An antibody Fv against a bacterial HicA-family toxin

The site on this bacterial addiction module toxin of the HicA family posed a problem of mixed chemistry. Across its helices and loops, acidic and basic side chains lay among alanines, leucines and a methionine. A binder had to cover the nonpolar patches while accommodating charges of both signs.

Target sequence: MAKLPVISGAEAVKTFERAGWRRDRQRGSHVVMLKKGEMASLSVPQHRELAPGTLRSLIRAARMTVDEFADLL

Starting Fv: VH: EVQLVESGGGLVQPKGSLKLSCAASGFIFSYYLMNWVRQAPGKGLEWVARIDFKSDGLATYYADSVKDRFTISRDDSQSMLYLQMNNLKTEDTAMYYCVRRRVIILGRLRAIVLEYWGQGTLVTVSA VL: DIQMTQSTSSLSASLGDRVTISCRASQDIYNYLNWYQQKPDGTVKVLIYYANNLYSGVPSRFSGSGSGTDYSLTISNLEQEDIATYFCQQYSDNSYTFGGGTKLEIK

This is the structural model for those sequences.
């Protein structure tokens, strides 16, 4: 249930797009994403492999469960 | 709890048309790839069609047996999945199920299962 | 579409038996194969995913094996509740093909 996928920053951006987030801008190696009705933004590092803690924090900020995130892959 | 309720089945003549609906609840519908699977009486399960996410361009995929006759579509704002069936044949007679996938993480691999099934709606194509 | 063949369409066994149900793909499917159980009332449940992984809540008497084009489901210590039809299903391409099914009866 709490198993995180091993994915890149680019894969995470695509997955958040499937959840209704849109790319707003790029800030160096990070893609900033926004979603209508959400107060927080996401700052997704474009690493080849995201650290598990980073991915978990992004999923939480997106107000998603890990299972919901996985189902979008 | 995930619920999928199909409707729109019935009796139709060959070469006729029918549109099936599936009302989804208990999950965020737009987060999921959706499928139709059918089962002819006394026969096995047959995957019919799948529709991707809106952000991926709503790509659609069909079994060879229904290609160019059936159209899968979705309305994420109403949490509805549809199957438009045209030029129906007697071999299209079946119970039609709305099916949602689940993704299971296996380290770097991803497994896909067809876990959630509706109760089905019966389509009978007969002269 | 990839063809999935279950050569045995029905089989009869006794309580406590071990049975093996076979499934063959028309090409390599790289373990992208699931096993499903359909009860007589029509209810479908996942048993095995990715060829040999037991799905949550499924009794350990079920197991999967195989690779390449040849896959098997083994049911040990058959119980009355195992009366069902068993389907393999591949997802290695876009055409999520099922096998024809194997109906299991307990005599």
């Amino acid at each position: 249930m709490a198993k995180l996928p091993v994915i890149s920053g680019a894969e995470a951006v695509k997955t958040f797009e499937r959840a209704g987030w849109r790319r707003d801008r790029q800030r160096g190696s990070h893609v900033v994403m926004l979603k209508k009705g959400e107060m927080a933004s996401l700052s997704v590092p474009q690493h080849r492999e995201l650290a598990p803690g980073t991915l978990r924090s992004l999923i939480r900020a997106a107000r998603m469960t890990v299972d919901e995130f996985a189902d979008l892959l | 709890e995930v619920q999928l309720v199909e409707s729109g089945g019935g009796l139709v003549q060959p070469k006729g048309s029918l549109k099936l609906s599936c009302a989804a609840s208990g999950f965020i519908f737009s987060y999921y790839l959706m499928n139709w699977v059918r089962q002819a009486p006394g026969k096995g399960l047959e995957w019919v069609a799948r529709i991707d996410f809106k952000s991926d361009g709503l790509a659609t995929y069909y079994a060879d047996s229904v290609k160019d006759r059936f159209t899968i579509s979705r309305d994420d704002s109403q949490s509805m999945l549809y199957l438009q069936m045209n030029n129906l044949k007697t071999e299209d007679t079946a119970m039609y199920y709305c099916v949602r996938r689940r993704v299971i993480i296996l380290g770097r691999l991803r497994a896909i299962v067809l876990e959630y099934w509706g109760q089905g709606t019966l389509v009978t194509v007969s002269a | 579409d990839i063809q999935m063949t279950q050569s045995t369409s029905s089989l009869s066994a006794s309580l406590g038996d071990r049975v093996t149900i076979s499934c063959r793909a028309s090409q390599d499917i790289y373990n992208y194969l699931n096993w499903y159980q359909q009860k007589p009332d029509g209810t479908v449940k996942v048993l095995i995913y990715y060829a040999n992984n037991l799905y949550s809540g499924v009794p350990s008497r079920f197991s999967g094996s195989g690779s390449g084009t040849d896959y098997s489901l083994t049911i040990s210590n058959l119980e009355q509740e195992d009366i069902a039809t068993y389907f393999c299903q591949q997802y290695s391409d876009n055409s999520y093909t099922f096998g024809g099914g194997t109906k299991l009866e307990i005599k």

All structures and outcomes here were computed predictions, and none was tested experimentally. Residues are numbered sequentially along each chain, not by an antibody numbering scheme. Each trial was built on the current lead, initially the starting Fv, and compared with it.

Trial 1. Heavy-chain F53→Y/R110→M altered two contacts. F53 in CDR-H2 had rested against target R18 and L72, while R110 in CDR-H3 had formed a salt bridge with target E11 and touched L73. Per the model, binding moved sharply downward. The pose shifted, Y53 added a hydrogen bond to the target D71 backbone, and M110 kept only the L73 contact. Losing the charge pair plausibly contributed, though this trial alone could not separate the mutations.

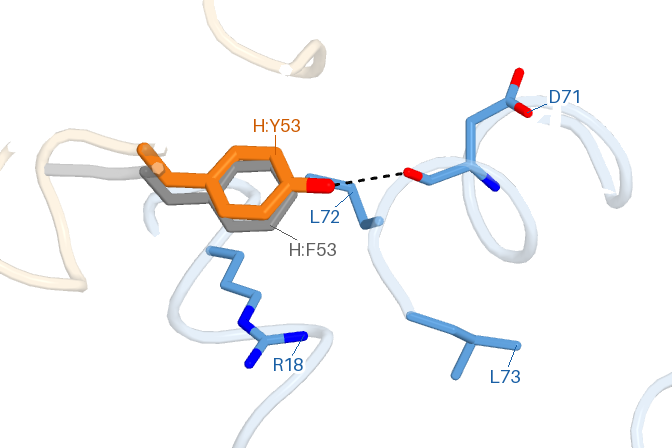
Heavy-chain F53→Y near target R18, D71, L72 and L73, with the old side chain gray, the new one orange and target residues blue. Here and below, any dashes link polar atoms that lie close in one sampled model; only those that persist from model to model count as bonds in the text.

Trial 2. Heavy-chain D56→T replaced a CDR-H2 aspartate that lay against target R18 and formed a salt bridge with it. The variant was predicted to be a worse binder than the current lead. T56 made no lasting contact, and although heavy-chain S55 settled against R18, a neutral neighbor apparently could not replace the carboxylate.

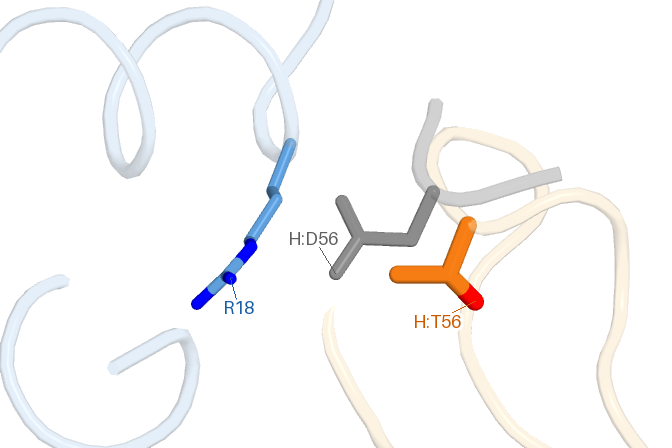
Heavy-chain D56→T with target R18.

Trial 3. Heavy-chain F53→Y, now alone, added a hydroxyl to the ring that met target R18 and L72. The change hurt predicted binding. Y53 kept both contacts and again hydrogen-bonded to the target D71 backbone, so burying the hydroxyl may have cost more than the bond returned. The drop was smaller than in trial 1, suggesting that R110→M had done additional harm there.

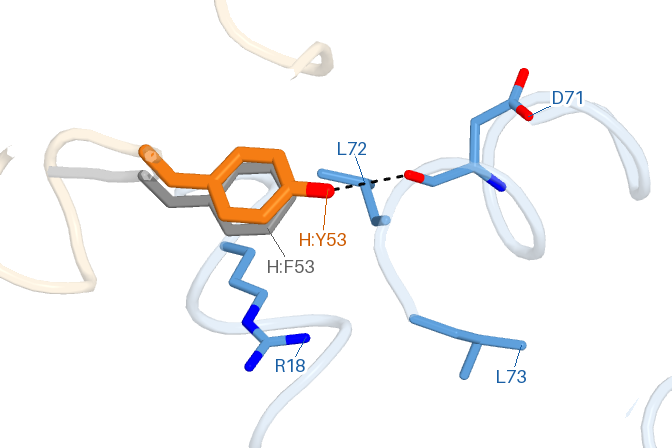
Heavy-chain F53→Y among target R18, D71, L72 and L73.

Trial 4. Heavy-chain V103→S changed a CDR-H3 valine that sat against target A70 and D71 and hydrogen-bonded to D71 through its own backbone. With serine present, modelled binding appeared diminished. S103 kept that bond and added one to the A70 backbone, and heavy-chain S55 met target R18, but the salt bridge from heavy-chain R110 to target E11 disappeared. Valine's nonpolar bulk probably helped to seat the loop.

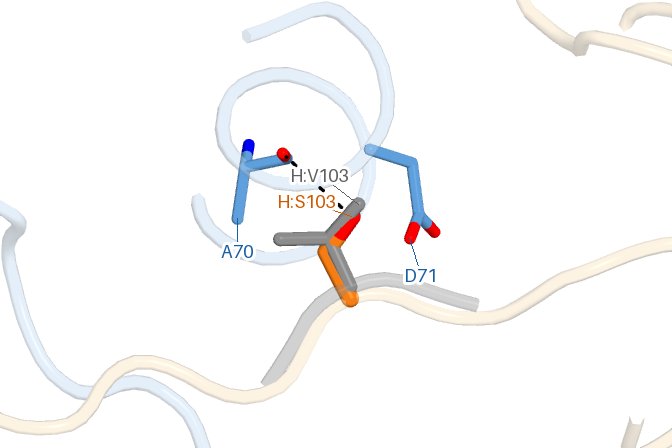
Heavy-chain V103→S beside target A70 and D71.

Trial 5. Heavy-chain F53→Y/R110→K combined the tyrosine, at the contact with target R18 and L72, with a shorter cation in place of the arginine that reached target E11 and L73. The target was predicted to find this Fv a looser partner. Y53 behaved as before. K110 touched L73 and bonded to its backbone, but missed E11 and sat near the like charge of R18. Since tyrosine alone had also lowered the prediction, the lysine's share was unclear.

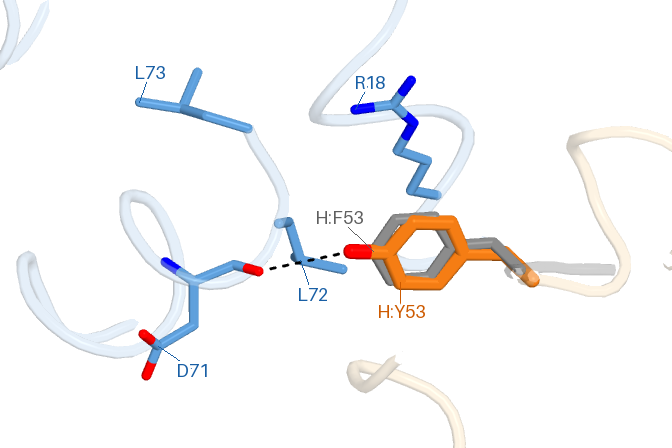
Heavy-chain F53→Y with target R18, D71, L72 and L73.

Trial 6. Heavy-chain S55→Y/R101→I changed a CDR-H2 serine that grazed target E17 and R18, and a CDR-H3 arginine that hydrogen-bonded to the backbone of target D71 and L73. The variant lost much of its predicted affinity. The model could not place it reliably, so no new contacts could be read. Isoleucine could not supply arginine's side-chain hydrogen bonds, but crowding by the tyrosine was also possible.

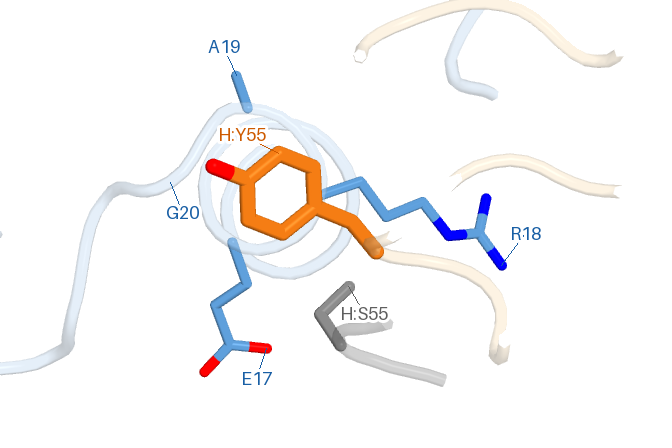
Heavy-chain S55→Y near target E17, R18, A19 and G20.

Trial 7. Heavy-chain R102→Q removed a CDR-H3 charge that only brushed target D71. Computed binding moved downward. Q102 was equally peripheral, but heavy-chain R100 lost its salt bridge with D71. R102 may have helped indirectly, by shaping the loop or keeping it positive near that acid.

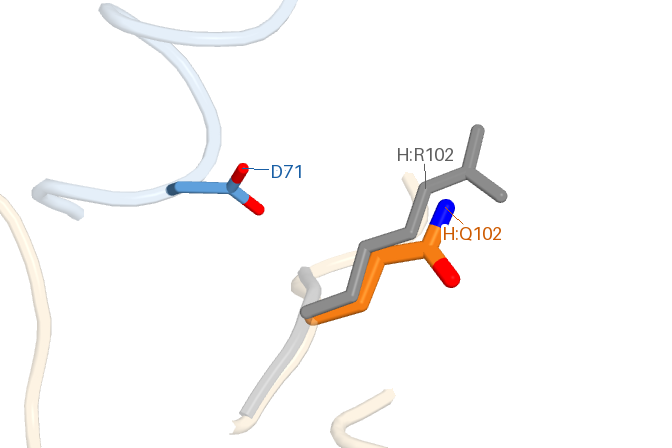
Heavy-chain R102→Q near target D71.

Trial 8. Heavy-chain Y31→R replaced the CDR-H1 ring that covered target A19, M64, E68 and L72. The model made this a worse binder than the current lead. R31 still touched A19 and L72 and hydrogen-bonded to the A19 backbone, but it gave up M64 and E68 and approached the positive target K35. Reduced coverage and charge repulsion were the likely costs.

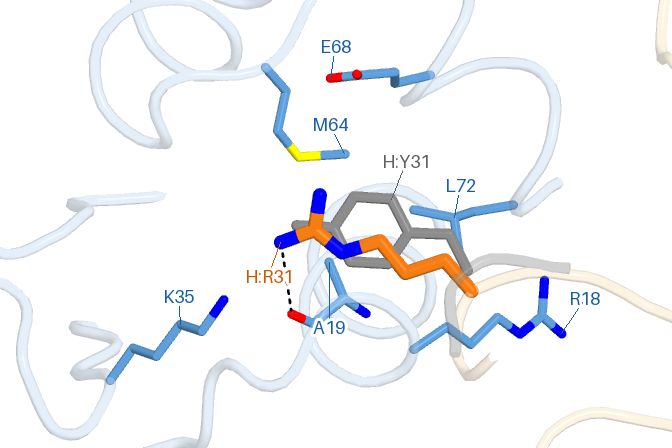
Heavy-chain Y31→R among target R18, A19, K35, M64, E68 and L72.

Trial 9. Heavy-chain R101→L/V103→L changed the arginine bonded to the target D71 and L73 backbone and the valine against target A70 and D71. The pair hurt predicted binding severely, and no dependable pose emerged. As in trial 6, a nonpolar residue had replaced R101, which pointed to its hydrogen bonds as an anchor, although neither trial changed it alone.

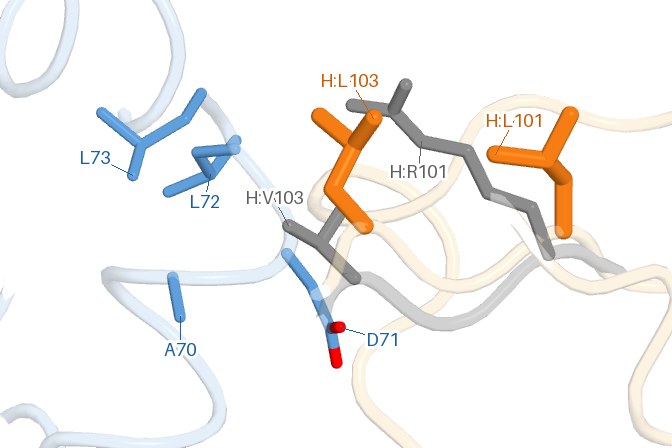
Heavy-chain R101→L/V103→L, laid onto the earlier design's pose, with target A70, D71, L72 and L73.

Trial 10. Light-chain Y32→R changed a CDR-L1 tyrosine that had no persistent contact with the target. In its presence, predicted binding appeared enhanced, and the variant became the current lead. R32 made no persistent contact either, so the contacts did not explain the gain.

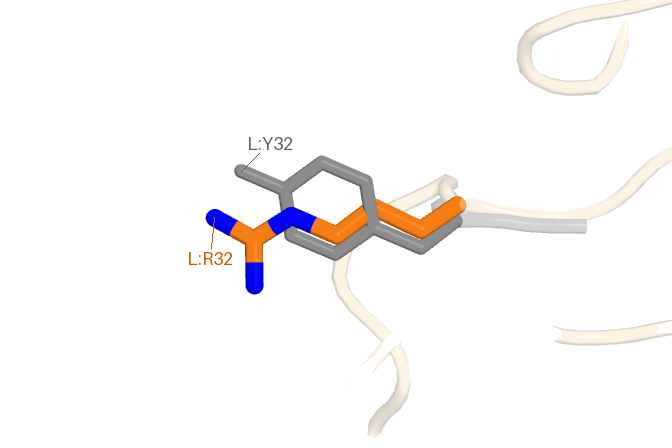
Light-chain Y32→R, with no target residue close enough to draw.

Trial 11. Heavy-chain S55→V replaced a serine that, in the current lead, leaned on target R18. The target was predicted to find it an essentially unchanged partner, and the mutation was not kept. V55 touched target E17 as well as R18, but extra nonpolar contact beside these charged residues seemed to be worth little.

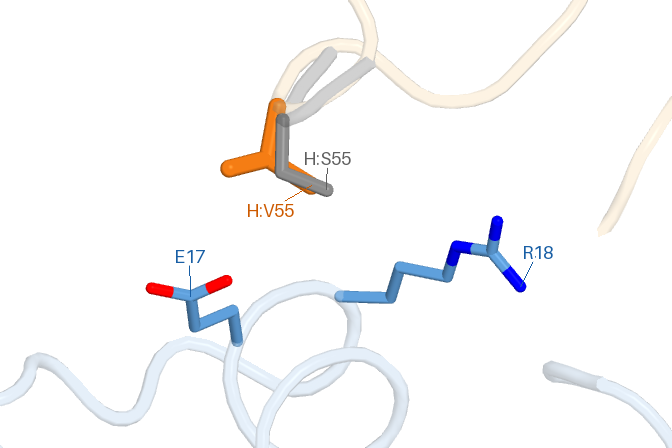
Heavy-chain S55→V beside target E17 and R18.

Trial 12. Heavy-chain Y31→W/E115→G enlarged the ring over target A19, M64, E68 and L72 and removed a CDR-H3 glutamate that had no stable target contact. The variant gained predicted affinity and became the current lead, carrying both mutations forward with light-chain R32. W31 kept the tyrosine's contacts and added a hydrogen bond to the A19 backbone, while G115 stayed clear of the target. The gain came despite target D71 losing its hydrogen bond from heavy-chain Y32 and its salt bridge with heavy-chain R100. The indole plausibly suited the patch, but an indirect effect of glycine could not be excluded.

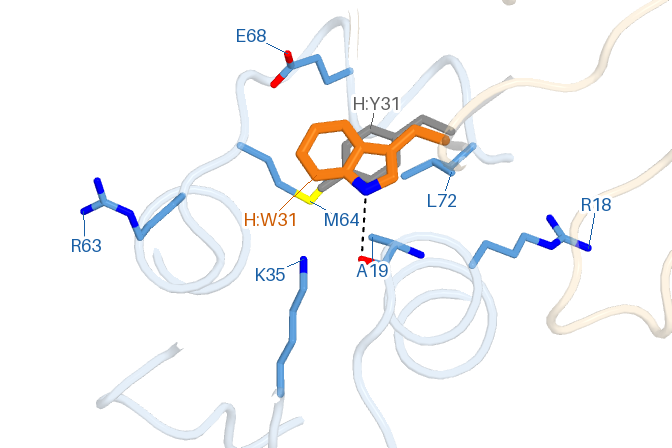
Heavy-chain Y31→W among target R18, A19, K35, R63, M64, E68 and L72.

Trial 13. Heavy-chain R108→F/R110→N removed two CDR-H3 arginines. R108 had touched target V6 and paired with E49, and R110 had touched target L73 and paired with E11. Per the model, binding fell. F108 kept the V6 contact, N110 only skimmed L73, and both salt bridges were gone. The lost charge pairing was the probable cause, though it could not be apportioned.

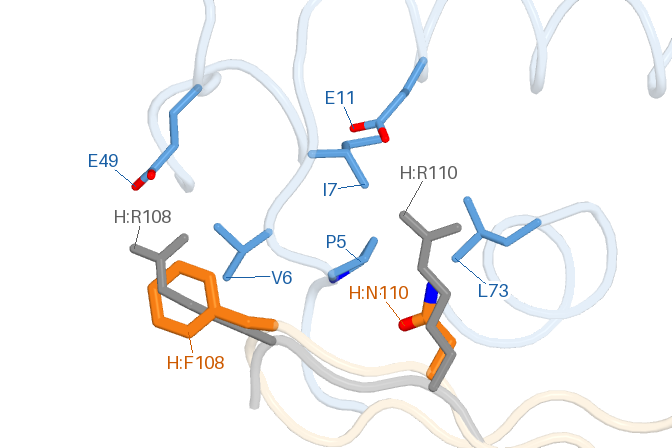
Heavy-chain R108→F/R110→N near target P5, V6, I7, E11, E49 and L73.

Trial 14. Heavy-chain Y32→R replaced a CDR-H1 ring that lay against target D71. The variant was a worse predicted binder than the current lead. Yet R32 formed a salt bridge with D71, heavy-chain R100 regained its own, and heavy-chain S55 met target R18. The ring's fit may have mattered more than another charge pair in an area already rich in arginine.

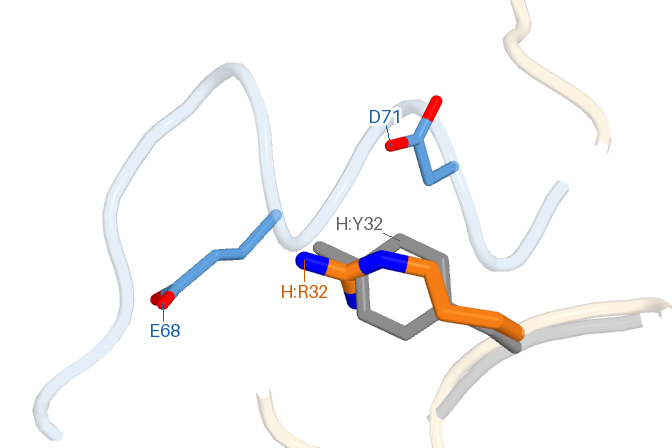
Heavy-chain Y32→R near target E68 and D71.

Trial 15. Heavy-chain S55→V was tried on the tryptophan-bearing lead, where the serine only lightly touched target E17 and R18. The change was about neutral for predicted binding and was not kept. V55 made fuller contact with both, again suggesting that this position tolerated a small nonpolar group without benefiting from it.

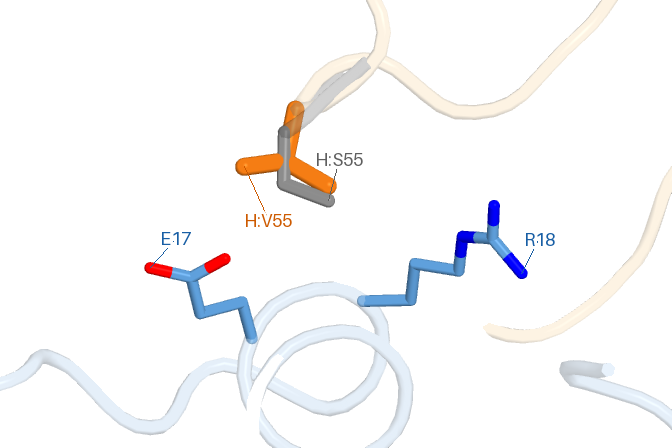
Heavy-chain S55→V with target E17 and R18.

Trial 16. Heavy-chain W31→G removed the indole that covered target A19, M64, E68 and L72 and bonded to the A19 backbone. Modelled binding appeared greatly diminished. G31 scarcely reached target R18 and L72. Heavy-chain F53 lost its contact with L72, and heavy-chain R101 its bond to the target D71 backbone. Heavy-chain Y32 moved against L72 and R100 paired with D71, without making up the loss. The large ring apparently supported neighboring contacts as well as its own.

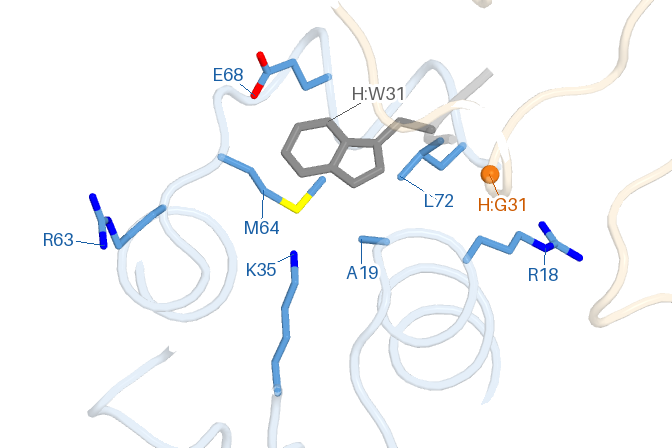
Heavy-chain W31→G among target R18, A19, K35, R63, M64, E68 and L72.

Trial 17. Heavy-chain L58→F changed a CDR-H2 leucine with no sustained target contact. The target was predicted to find the variant a tighter partner, and it became the current lead. F58 also stayed off the target, so the contacts gave no explanation, though an effect on loop shape was conceivable.

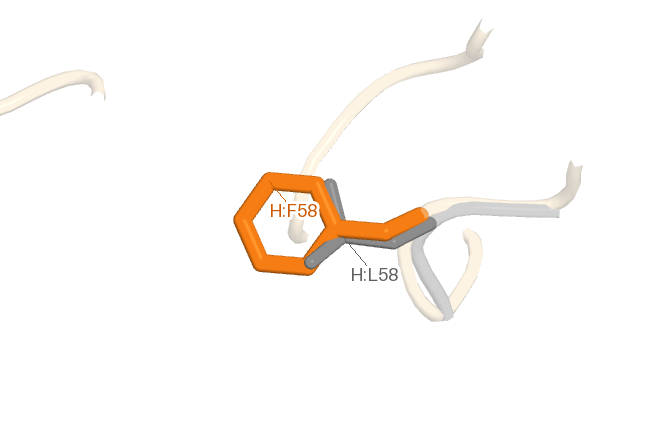
Heavy-chain L58→F, with no target residue near enough to draw.

The best design overall carried heavy-chain Y31→W/L58→F/E115→G and light-chain Y32→R. It was predicted to bind far better than the starting Fv, with a confidently modelled interface.

Final Fv: VH: EVQLVESGGGLVQPKGSLKLSCAASGFIFSWYLMNWVRQAPGKGLEWVARIDFKSDGFATYYADSVKDRFTISRDDSQSMLYLQMNNLKTEDTAMYYCVRRRVIILGRLRAIVLGYWGQGTLVTVSA VL: DIQMTQSTSSLSASLGDRVTISCRASQDIYNRLNWYQQKPDGTVKVLIYYANNLYSGVPSRFSGSGSGTDYSLTISNLEQEDIATYFCQQYSDNSYTFGGGTKLEIK

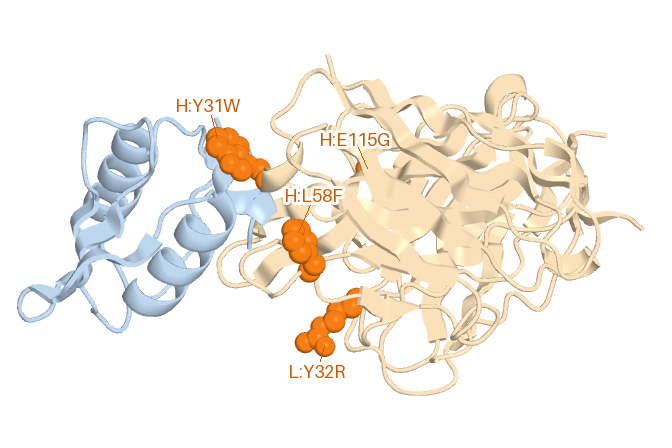
The whole final complex, with the target pale blue, the binder pale orange and side chains that differ from the start as orange spheres.

For this target, the predictions favored an interface carried by the heavy chain and centered on aromatic rings. Heavy-chain position 31 needed a large ring over target A19, M64, E68 and L72, with tryptophan in the best design. Heavy-chain F53 suited target R18 and L72, and heavy-chain Y32 suited target D71. In CDR-H3, R101 bonded to the target D71 and L73 backbone, and the small nonpolar V103 fitted against target A70 and D71. Heavy-chain I105 covered target K3, P5 and A70 but was never varied.

Around this center, the predictions favored matched charges: heavy-chain D56 with target R18, heavy-chain R108 with target E49, and heavy-chain R110 with target E11. Heavy-chain position 55 accepted serine or valine. Away from direct contact, light-chain R32 and heavy-chain F58 were favored for reasons that remained unclear.

The predictions argued against shrinking heavy-chain position 31, putting a cation there near target K35, or removing the CDR-H3 arginines, even the peripheral R102. They also disfavored trading well-fitted side chains for extra polar bonds, since heavy-chain F53→Y, V103→S and Y32→R each added one and each lowered predicted binding.